The starting design is a 65-residue minibinder with three helices, set against a DUF309 domain-containing protein from Bacillaceae. Every structure and binding effect described here is a computer prediction, not a measurement.

Target sequence: MYPKAYIDYLVHFHGDRDYFECHELLEEQWKRDGRPNGWLVLIQIAVAFYHYRRGNMSGALRLIRRAQALLEEARGMIRQLGLDDQALETLLGDTAARIVRGEPYRSVELPIRDRSLYEQCLAACAKQQLAWGQPSDLGNVDVVNKHQRRDRSGILAERERKKRAKAEGK

Starting binder: NPFLEELAPYFPFIDDEDQLFFYFEFYIDDYFRRRGKNSLENLEEIDEEYEELFREFRELWRRRR

The predicted pose of the binder on its target:
Amino acid sequence: MYPKAYIDYLVHFHGDRDYFECHELLEEQWKRDGRPNGWLVLIQIAVAFYHYRRGNMSGALRLIRRAQALLEEARGMIRQLGLDDQALETLLGDTAARIVRGEPYRSVELPIRDRSLYEQCLAACAKQQLAWGQPSDLGNVDVVNKHQRRDRSGILAERERKKRAKAEGK
Amino acid sequence: NPFLEELAPYFPFIDDEDQLFFYFEFYIDDYFRRRGKNSLENLEEIDEEYEELFREFRELWRRRR
Repeated sequence: MYPKAYIDYLVHFHGDRDYFECHELLEEQWKRDGRPNGWLVLIQIAVAFYHYRRGNMSGALRLIRRAQALLEEARGMIRQLGLDDQALETLLGDTAARIVRGEPYRSVELPIRDRSLYEQCLAACAKQQLAWGQPSDLGNVDVVNKHQRRDRSGILAERERKKRAKAEGK
Repeated sequence: NPFLEELAPYFPFIDDEDQLFFYFEFYIDDYFRRRGKNSLENLEEIDEEYEELFREFRELWRRRR
């Protein structure tokens, strides 16, 4: 049905607003699936909102505009992912306009059309003890500044395991 | 460039150019913020500098992988 990484992306996007984690989850899926633009649109949206929340208006606008361009080529996949592609287009346009006007960050909801997807996301949210649709906690520096506060030691260990597995797997 | 050198310790965590791009995207905000260039006032100038910095970042990463 829907990949677990996609469900987890939606949970983090709407639950704790951990946009950095959103990018991490879908980047792996994107590469596994051969880099289809449908995943890339969603990744760019999360990164754009990460920057918008931090006050990087130029970076946010750049990424929203990239997502708008990618969406033109990815509408079919966006619909297959249970999203309303036309509503998503409107959301991106509204977001770009807000940034251009200098309006501050505001949490949004992605336009889920498939009721089954929405119900799966709510169940996953509850399982992770997150509440769907809450605004971002701007005081949570671990989420807002996650690129700076992330522990890199575990990533290095995982990279070494991947290198060894690749060499042995020939 | 001192900013790009700050990022060099992270190169072992970057496997490919897609990861490189996203890693750069998350940290480039810090560069422009330090210089007071995180608004739309100089967007074209910022975009030109961004593209130049990314090219330099990619070349540095390729040399030191």

The binder's second helix makes most of the contacts. Its Phe22 and Phe26 rest on a largely nonpolar target surface, while Glu25, Asp29 and Asp30 pair with target arginines. The first helix touches the target's Arg152 and Ile155, and the third lies along its Met57, Ser58 and Arg62. Below, residues belong to the binder unless assigned to the target.

## Trial 1

In p.Tyr10Arg/p.Ile14Asn/p.Phe22Tyr/p.Phe26Ile, Tyr10 gives up its place against target Arg152, and loop residue Ile14 has no steady partner. Phe22 touches target His23, Glu27, Trp30 and Ile43, and Phe26 touches target Phe20, His23, Val47, Tyr50 and His147. Does this hurt or help binding?

Result: It hurts predicted binding badly, and no reliable pose emerges. Disturbing both central rings is a plausible cause, but the mutations cannot be separated.

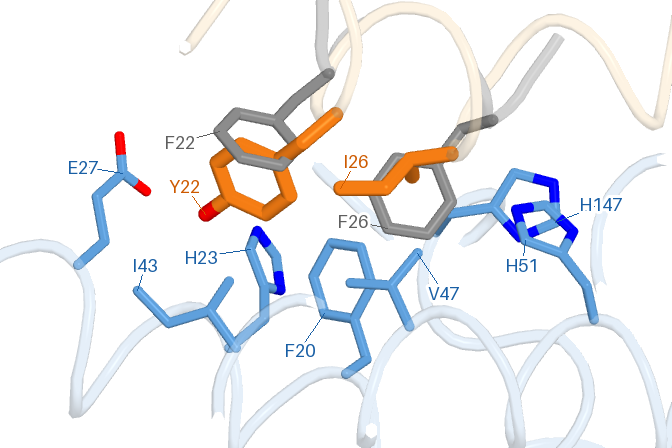
p.Phe22Tyr/p.Phe26Ile near target Phe20, His23, Ile43 and Val47, with old side chains gray, new ones orange and target residues blue. Dashes in these pictures mark polar contacts in a single prediction; the discussion ignores those that don't recur across predictions.

## Trial 2

Arg33, on the second helix, hydrogen-bonds to the backbone of target Arg54, despite their like charges. Could p.Arg33Asp cost the binder some grip?

Result: Yes, the modelled grip loosens. Asp33 finds no steady partner, and Asn38 loses its backbone bond to target Met57. Aspartate has the complementary charge, but it is short and cannot donate arginine's hydrogen bond.

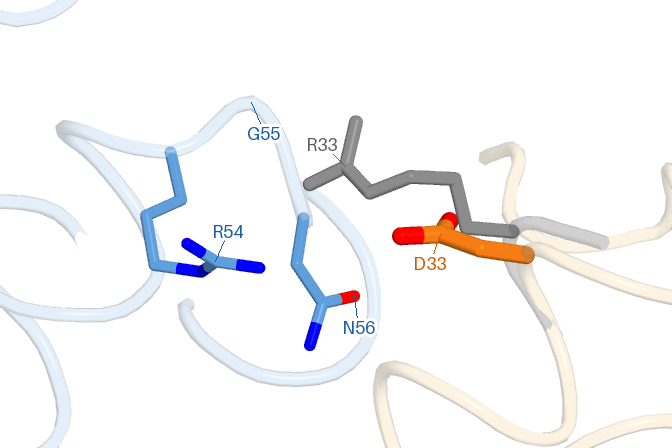
p.Arg33Asp beside target Arg54, Gly55 and Asn56.

## Trial 3

p.Ile14Val/p.Asp15Gly/p.Phe26Val/p.Asp29Glu changes two loop residues without steady contacts, the central Phe26, and Asp29, which bonds to target Arg54 and Asn56. Would it bind better or worse than the running best?

Result: Far worse, by prediction, with no dependable placement. Valine may underfill the ring's site, and the longer glutamate may overshoot its partners.

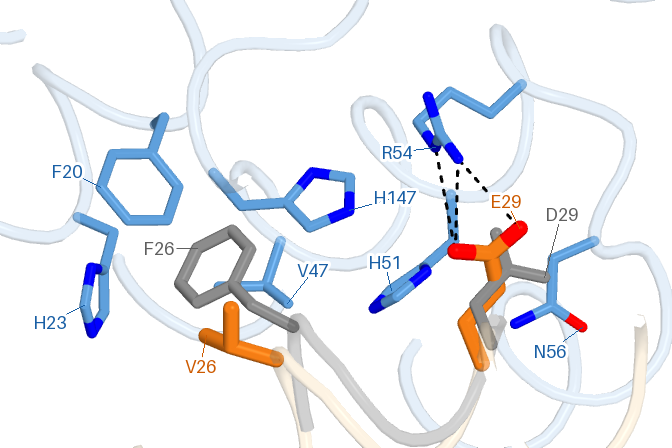
p.Phe26Val/p.Asp29Glu among target Phe20, Val47, Arg54 and Asn56.

## Trial 4

Arg33 and loop residue Asn38 bond to the target backbone at Arg54 and Met57, respectively. Lys37 grazes target Ser58, and Tyr50 leans on target Arg62. Does p.Arg33Asn/p.Lys37Met/p.Asn38Val/p.Tyr50Phe hurt or help?

Result: It hurts computed binding, and the pose is uncertain. Losing arginine's reach would fit trial 2, though any of these mutations could contribute.

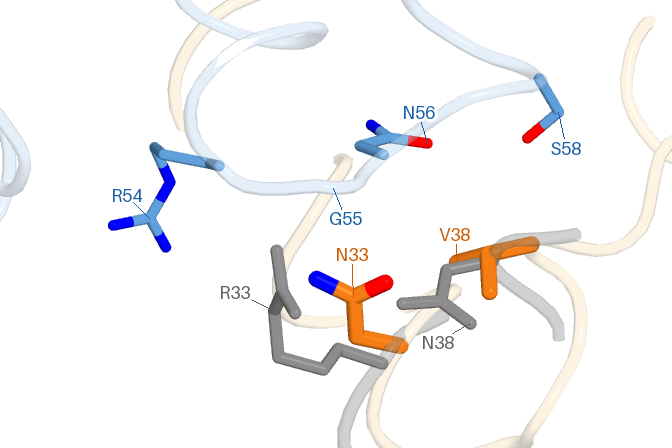
p.Arg33Asn/p.Asn38Val near target Arg54, Asn56 and Ser58.

## Trial 5

p.Phe26Met/p.Asn38Arg/p.Leu43Tyr/p.Ile46Val alters the central ring, the loop contact with target Met57, and two third-helix residues by target Ser58, where Leu43 packs and Ile46 only brushes past. Could this weaken the hold?

Result: Yes, the predicted hold is much weaker. With no trustworthy pose, the contacts cannot say why.

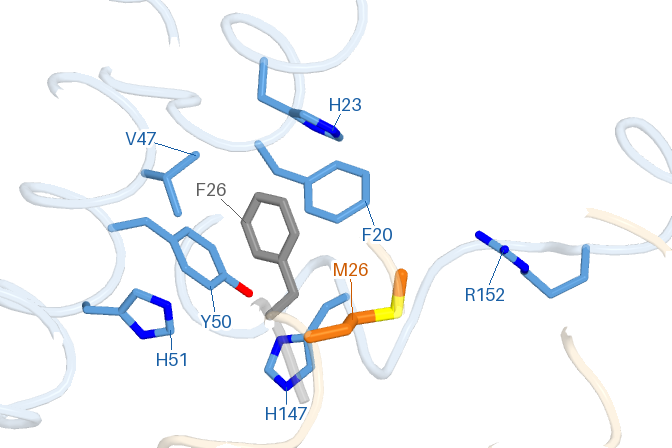
p.Phe26Met, overlaid on the earlier design's pose, among target Phe20, His23, Val47 and Tyr50.

## Trial 6

Glu25 forms salt bridges with target Arg62 and Arg66. Tyr23 and Glu51 lack steady partners, and Lys37 just reaches target Ser58. Would p.Tyr23Trp/p.Glu25Gln/p.Lys37Ser/p.Glu51Phe bind better or worse?

Result: Much worse in the model, which cannot place it with confidence. Glutamine lacks the charge that suits those arginines, making it a suspect.

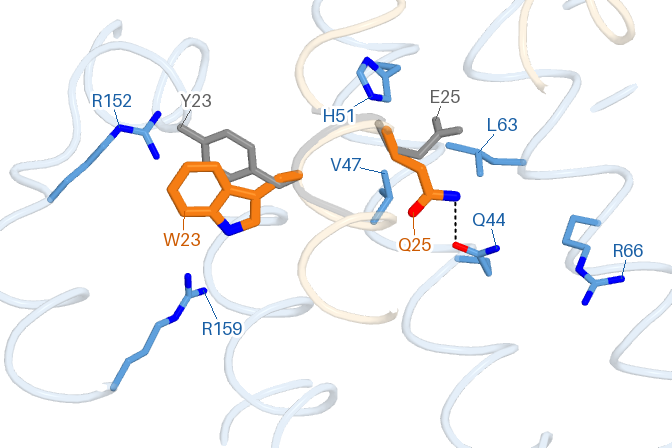
p.Tyr23Trp/p.Glu25Gln with target His51, Leu63, Arg66 and Arg152.

## Trial 7

p.Ile14Leu/p.Phe26Ile/p.Asp29Asn/p.Asp30Glu changes the unpartnered Ile14, the central ring, and both aspartates that pair with target Arg54. Asp30 also hydrogen-bonds to target His147 and Gln148. Does this hurt or help?

Result: Predicted binding suffers greatly, and no clear pose remains. Removing a ring, neutralizing one acid and lengthening the other probably disrupts a close fit.

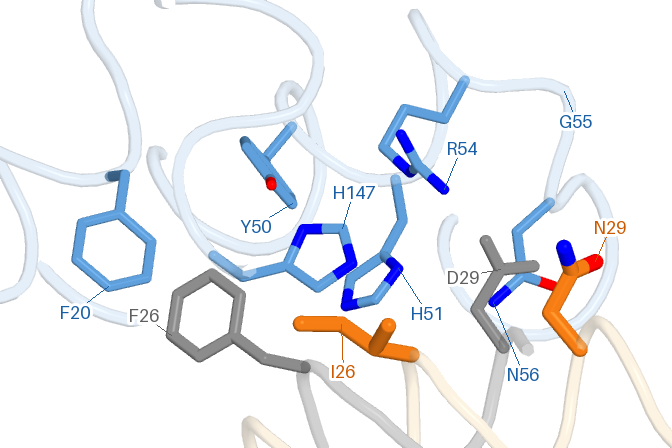
p.Phe26Ile/p.Asp29Asn near target Phe20, Tyr50, Arg54 and Asn56.

## Trial 8

On the third helix, Leu40 presses against target Met57, Ser58 and Val100, and Tyr50 against target Arg62. Could p.Leu40Ala/p.Tyr50Phe loosen the grip?

Result: No, the computed grip tightens greatly, and both mutations enter the running best. Ala40 only skims target Met57, while Phe50 still lies against target Arg62. A smaller residue at 40 may let the helix settle more comfortably, although neither mutation is tested alone.

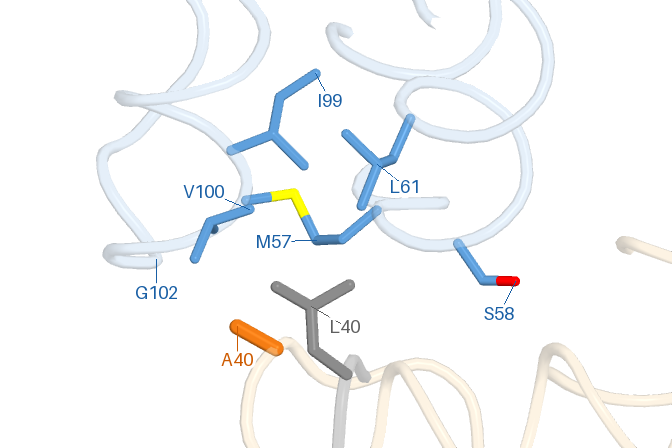
p.Leu40Ala facing target Met57, Ser58, Ile99 and Val100.

## Trial 9

In the running best, Asn38 now has no steady target contact. Would p.Asn38Leu bind better or worse?

Result: Better, by prediction, and it is carried forward. Leu38 rests on target Asn56, and its backbone bonds to that of target Met57 and Ser58. The added packing probably holds the loop where those bonds can form.

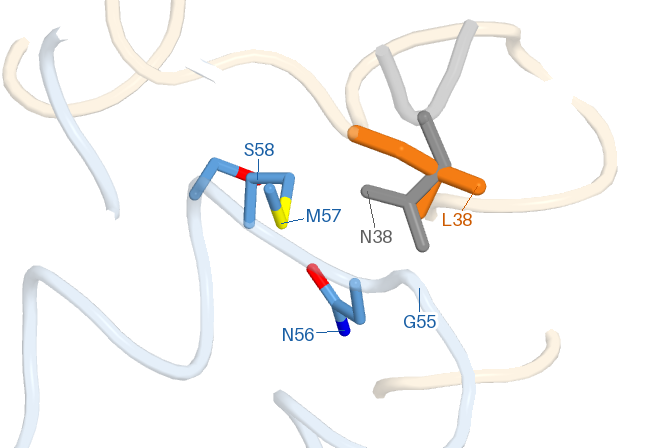
p.Asn38Leu alongside target Asn56, Met57 and Ser58.

## Trial 10

Tyr27 on the second helix lies against target His147, while loop residue Ser39 brushes target Met57 and Ser58. Does p.Tyr27Asn/p.Ser39Ala hurt or help?

Result: It hurts modelled binding. Asn27 hardly reaches target His147, Ala39 grazes target Met57, and Lys37 loses a backbone bond to target Ser58. Lost ring packing or a shifted loop could be responsible.

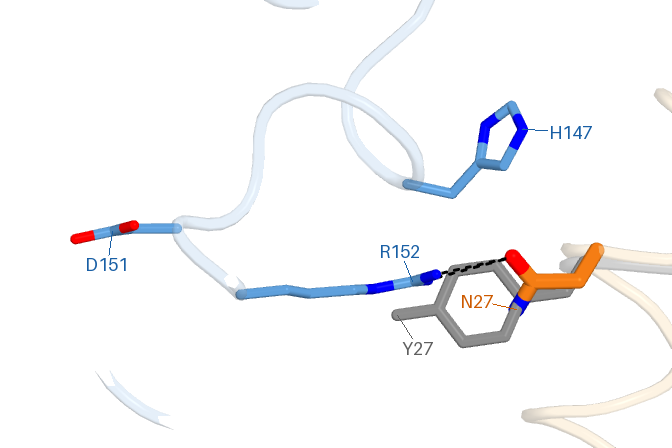
p.Tyr27Asn near target His147, Asp151 and Arg152.

## Trial 11

Ala40 lightly touches target Met57, Ser58, Leu61, Ile99 and Val100. Could p.Ala40Phe cost some grip?

Result: Yes, a great deal of predicted grip. Phe40 reaches target Val100 and Gly102, but Leu43 comes away from target Arg62 and Arg65. The ring seems to prop the helix off the surface, consistent with trial 8.

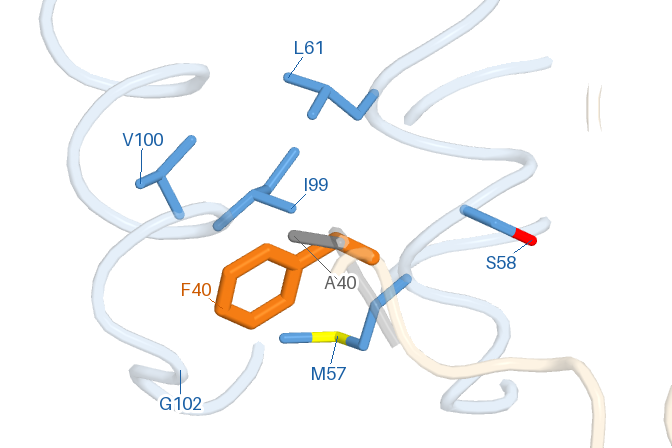
p.Ala40Phe with target Met57, Leu61, Val100 and Gly102.

## Trial 12

Asp15, in the first loop, has no steady partner. Would p.Asp15Glu bind better or worse?

Result: Neither; the prediction is about the same, so Asp15 stays. Glu15 keeps the charge and likewise makes no lasting contact.

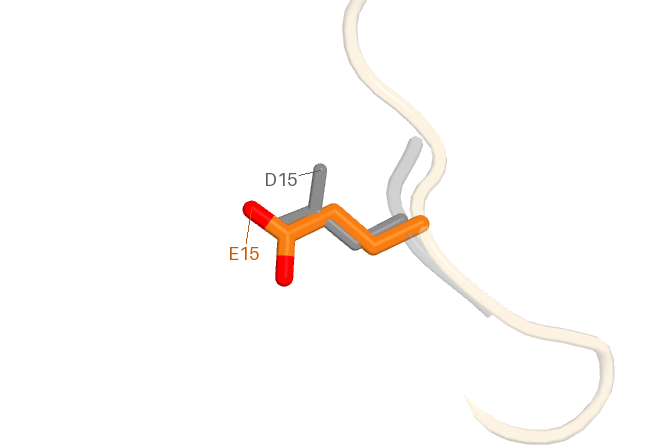
p.Asp15Glu, with no target residue close enough to draw.

## Trial 13

Leu38 packs against target Asn56 and makes backbone bonds with target Met57 and Ser58. Does p.Leu38Val hurt or help?

Result: It sharply hurts computed binding. Val38 only skims the target, and those bonds disappear, as does Lys37's bond to target Ser58. Valine, shorter and branched next to the backbone, may be unable to hold the same loop shape.

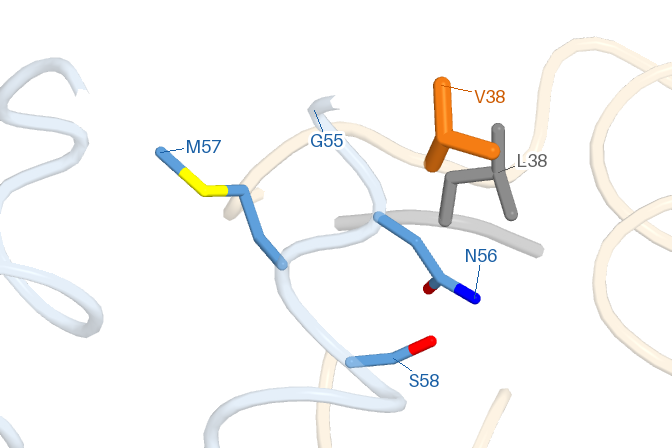
p.Leu38Val beside target Gly55, Asn56 and Met57.

## Trial 14

Phe22 occupies the target patch around Trp30 and Ile43, Glu25 pairs with target Arg62, Tyr27 meets target His147, and Ser39 grazes target Met57 and Ser58. Could p.Phe22Gln/p.Glu25Asp/p.Tyr27Asp/p.Ser39Val weaken the hold?

Result: Yes, the expected hold is far weaker, with no convincing pose. Trading two rings for polar groups and shortening an acid probably removes too much contact.

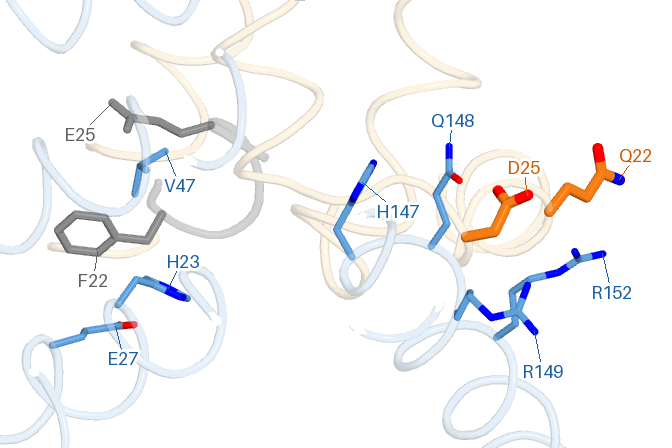
p.Phe22Gln/p.Glu25Asp, overlaid on the earlier design's pose, with target His23, Glu27, Val47 and His147.

## Trial 15

Phe21 on the second helix just reaches target Arg66, while Phe26 spans the target's Phe20, His23, Val47, Tyr50 and His147. Would p.Phe21Tyr/p.Phe26Met bind better or worse?

Result: Worse in the model. Tyr21 gains a hydrogen bond to target Arg66, but Met26 misses target His147, and Phe22 loses target His23. Methionine keeps the other contacts at 26, yet probably fills the site less well than a flat ring.

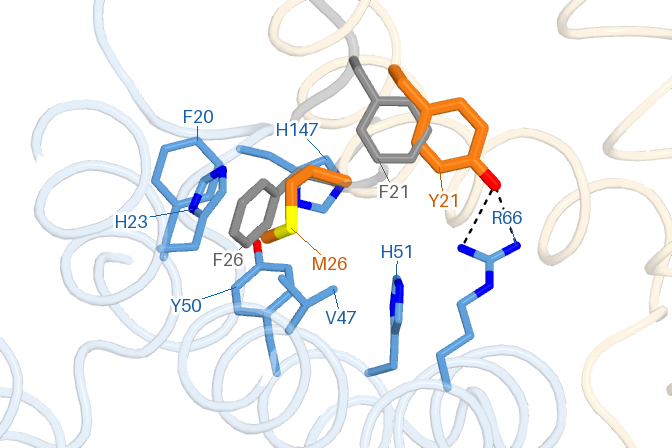
p.Phe21Tyr/p.Phe26Met among target Phe20, His23, Arg66 and His147.

## Trial 16

Tyr10 rests on target Ile155, Gln19 contacts target Glu27, and Tyr23 hydrogen-bonds to target Glu24. Leu43 lies against target Leu61, Arg62 and Arg65. Does p.Tyr10Phe/p.Gln19Arg/p.Tyr23Phe/p.Leu43Val hurt or help?

Result: It helps predicted binding, and all four mutations join the running best. Arg19 forms a salt bridge with target Glu24, which Phe23 no longer contacts. Phe10 keeps target Ile155, Val43 keeps target Leu61 and Arg62, and Asp47 gains a salt bridge with that arginine. The new charge pairs may explain the gain, but no mutation can be credited alone.

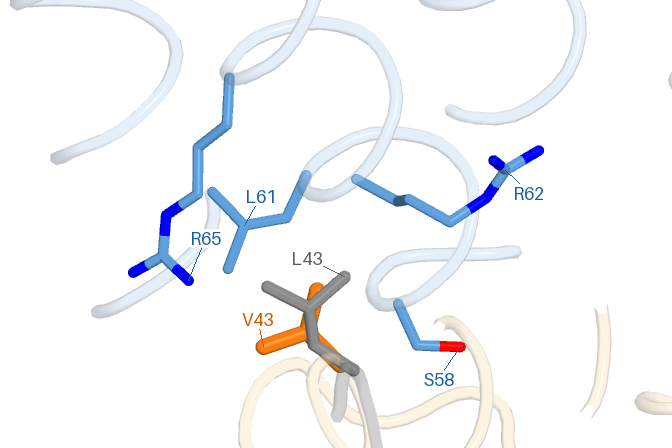
p.Leu43Val near target Leu61, Arg62 and Arg65.

## Trial 17

Arg19 pairs with target Glu24 and Glu44 with target Arg65. Arg33 bonds to the target backbone at Arg54, and Phe50 covers target Arg62. Could p.Arg19Lys/p.Arg33Ala/p.Glu44Ala/p.Phe50Lys loosen the grip?

Result: Yes, the modelled grip falls steeply, and the pose is unreliable. The alanines cannot make those polar links, and Lys50 may repel target Arg62.

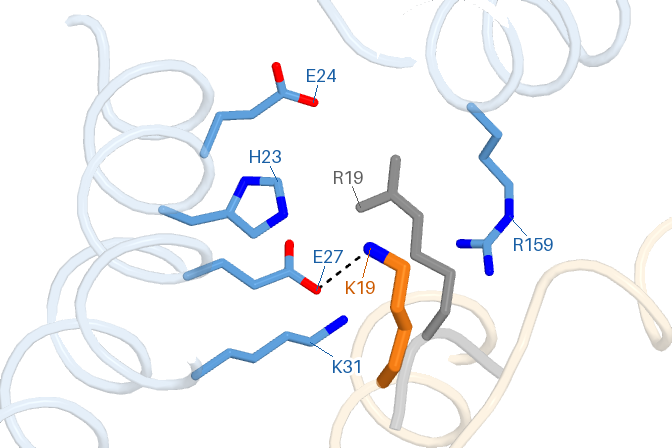
p.Arg19Lys near target His23, Glu24 and Glu27.

## Trial 18

Asp30 links target Arg54, His147 and Gln148, while Phe50 lies on target Arg62. Would p.Asp30Ser/p.Phe50Val bind better or worse than the running best?

Result: Far worse, by prediction. Ser30 merely brushes target Gln148, whereas Val50 still contacts target Arg62. The lost polar network is the likelier cause, though the smaller residue at 50 may contribute.

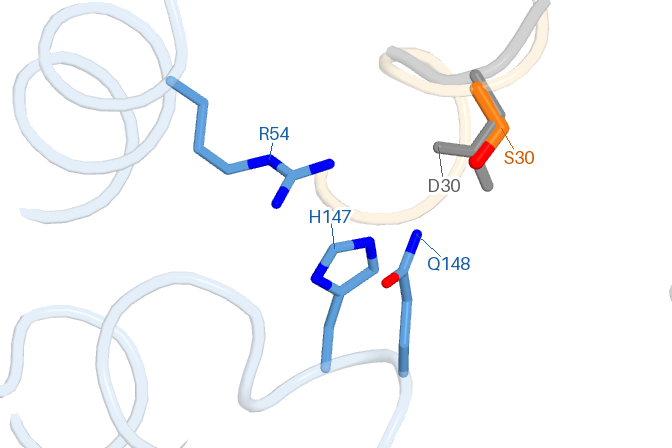
p.Asp30Ser with target Arg54, His147 and Gln148.

## What the target favors

The best design is the trial 16 variant, carrying p.Tyr10Phe/p.Gln19Arg/p.Tyr23Phe/p.Asn38Leu/p.Leu40Ala/p.Leu43Val/p.Tyr50Phe. It is predicted to bind far better than the start, with a confidently modelled interface.

Final binder: NPFLEELAPFFPFIDDEDRLFFFFEFYIDDYFRRRGKLSAENVEEIDEEFEELFREFRELWRRRR

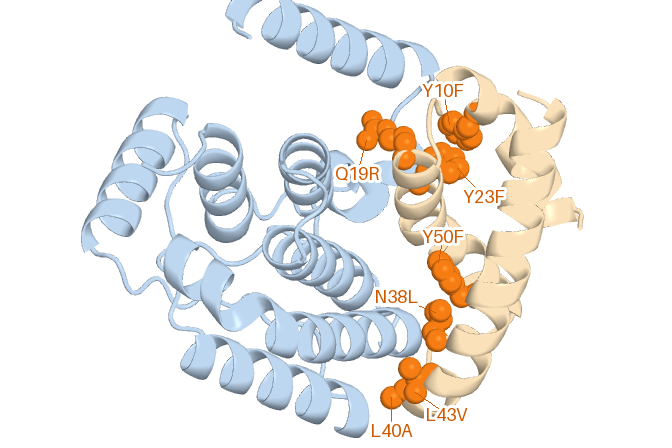
The final complex, with the target pale blue, the binder pale orange and the changed side chains as orange spheres.

The predictions favor a second helix with aromatic rings at 22, 26 and 27, covering the target's Trp30, Val47, Tyr50 and His147. Around them, they favor Glu25 facing target Arg62, Asp29 and Asp30 facing target Arg54, and arginine at 19 facing target Glu24. On the third helix, the best design meets target Arg62 and Arg65 with acids at 47 and 44 and a ring at 50. These preferences rest on contacts and combined mutations, so individual contributions remain uncertain.

Single mutations give firmer guidance. The predictions favor arginine over aspartate at 33, leucine over asparagine or valine at 38, and alanine over phenylalanine at 40, while either acid serves at 15. They argue against shrinking the central rings, stripping charge from the acids that face target arginines, and adding bulk where the third helix approaches target Val100.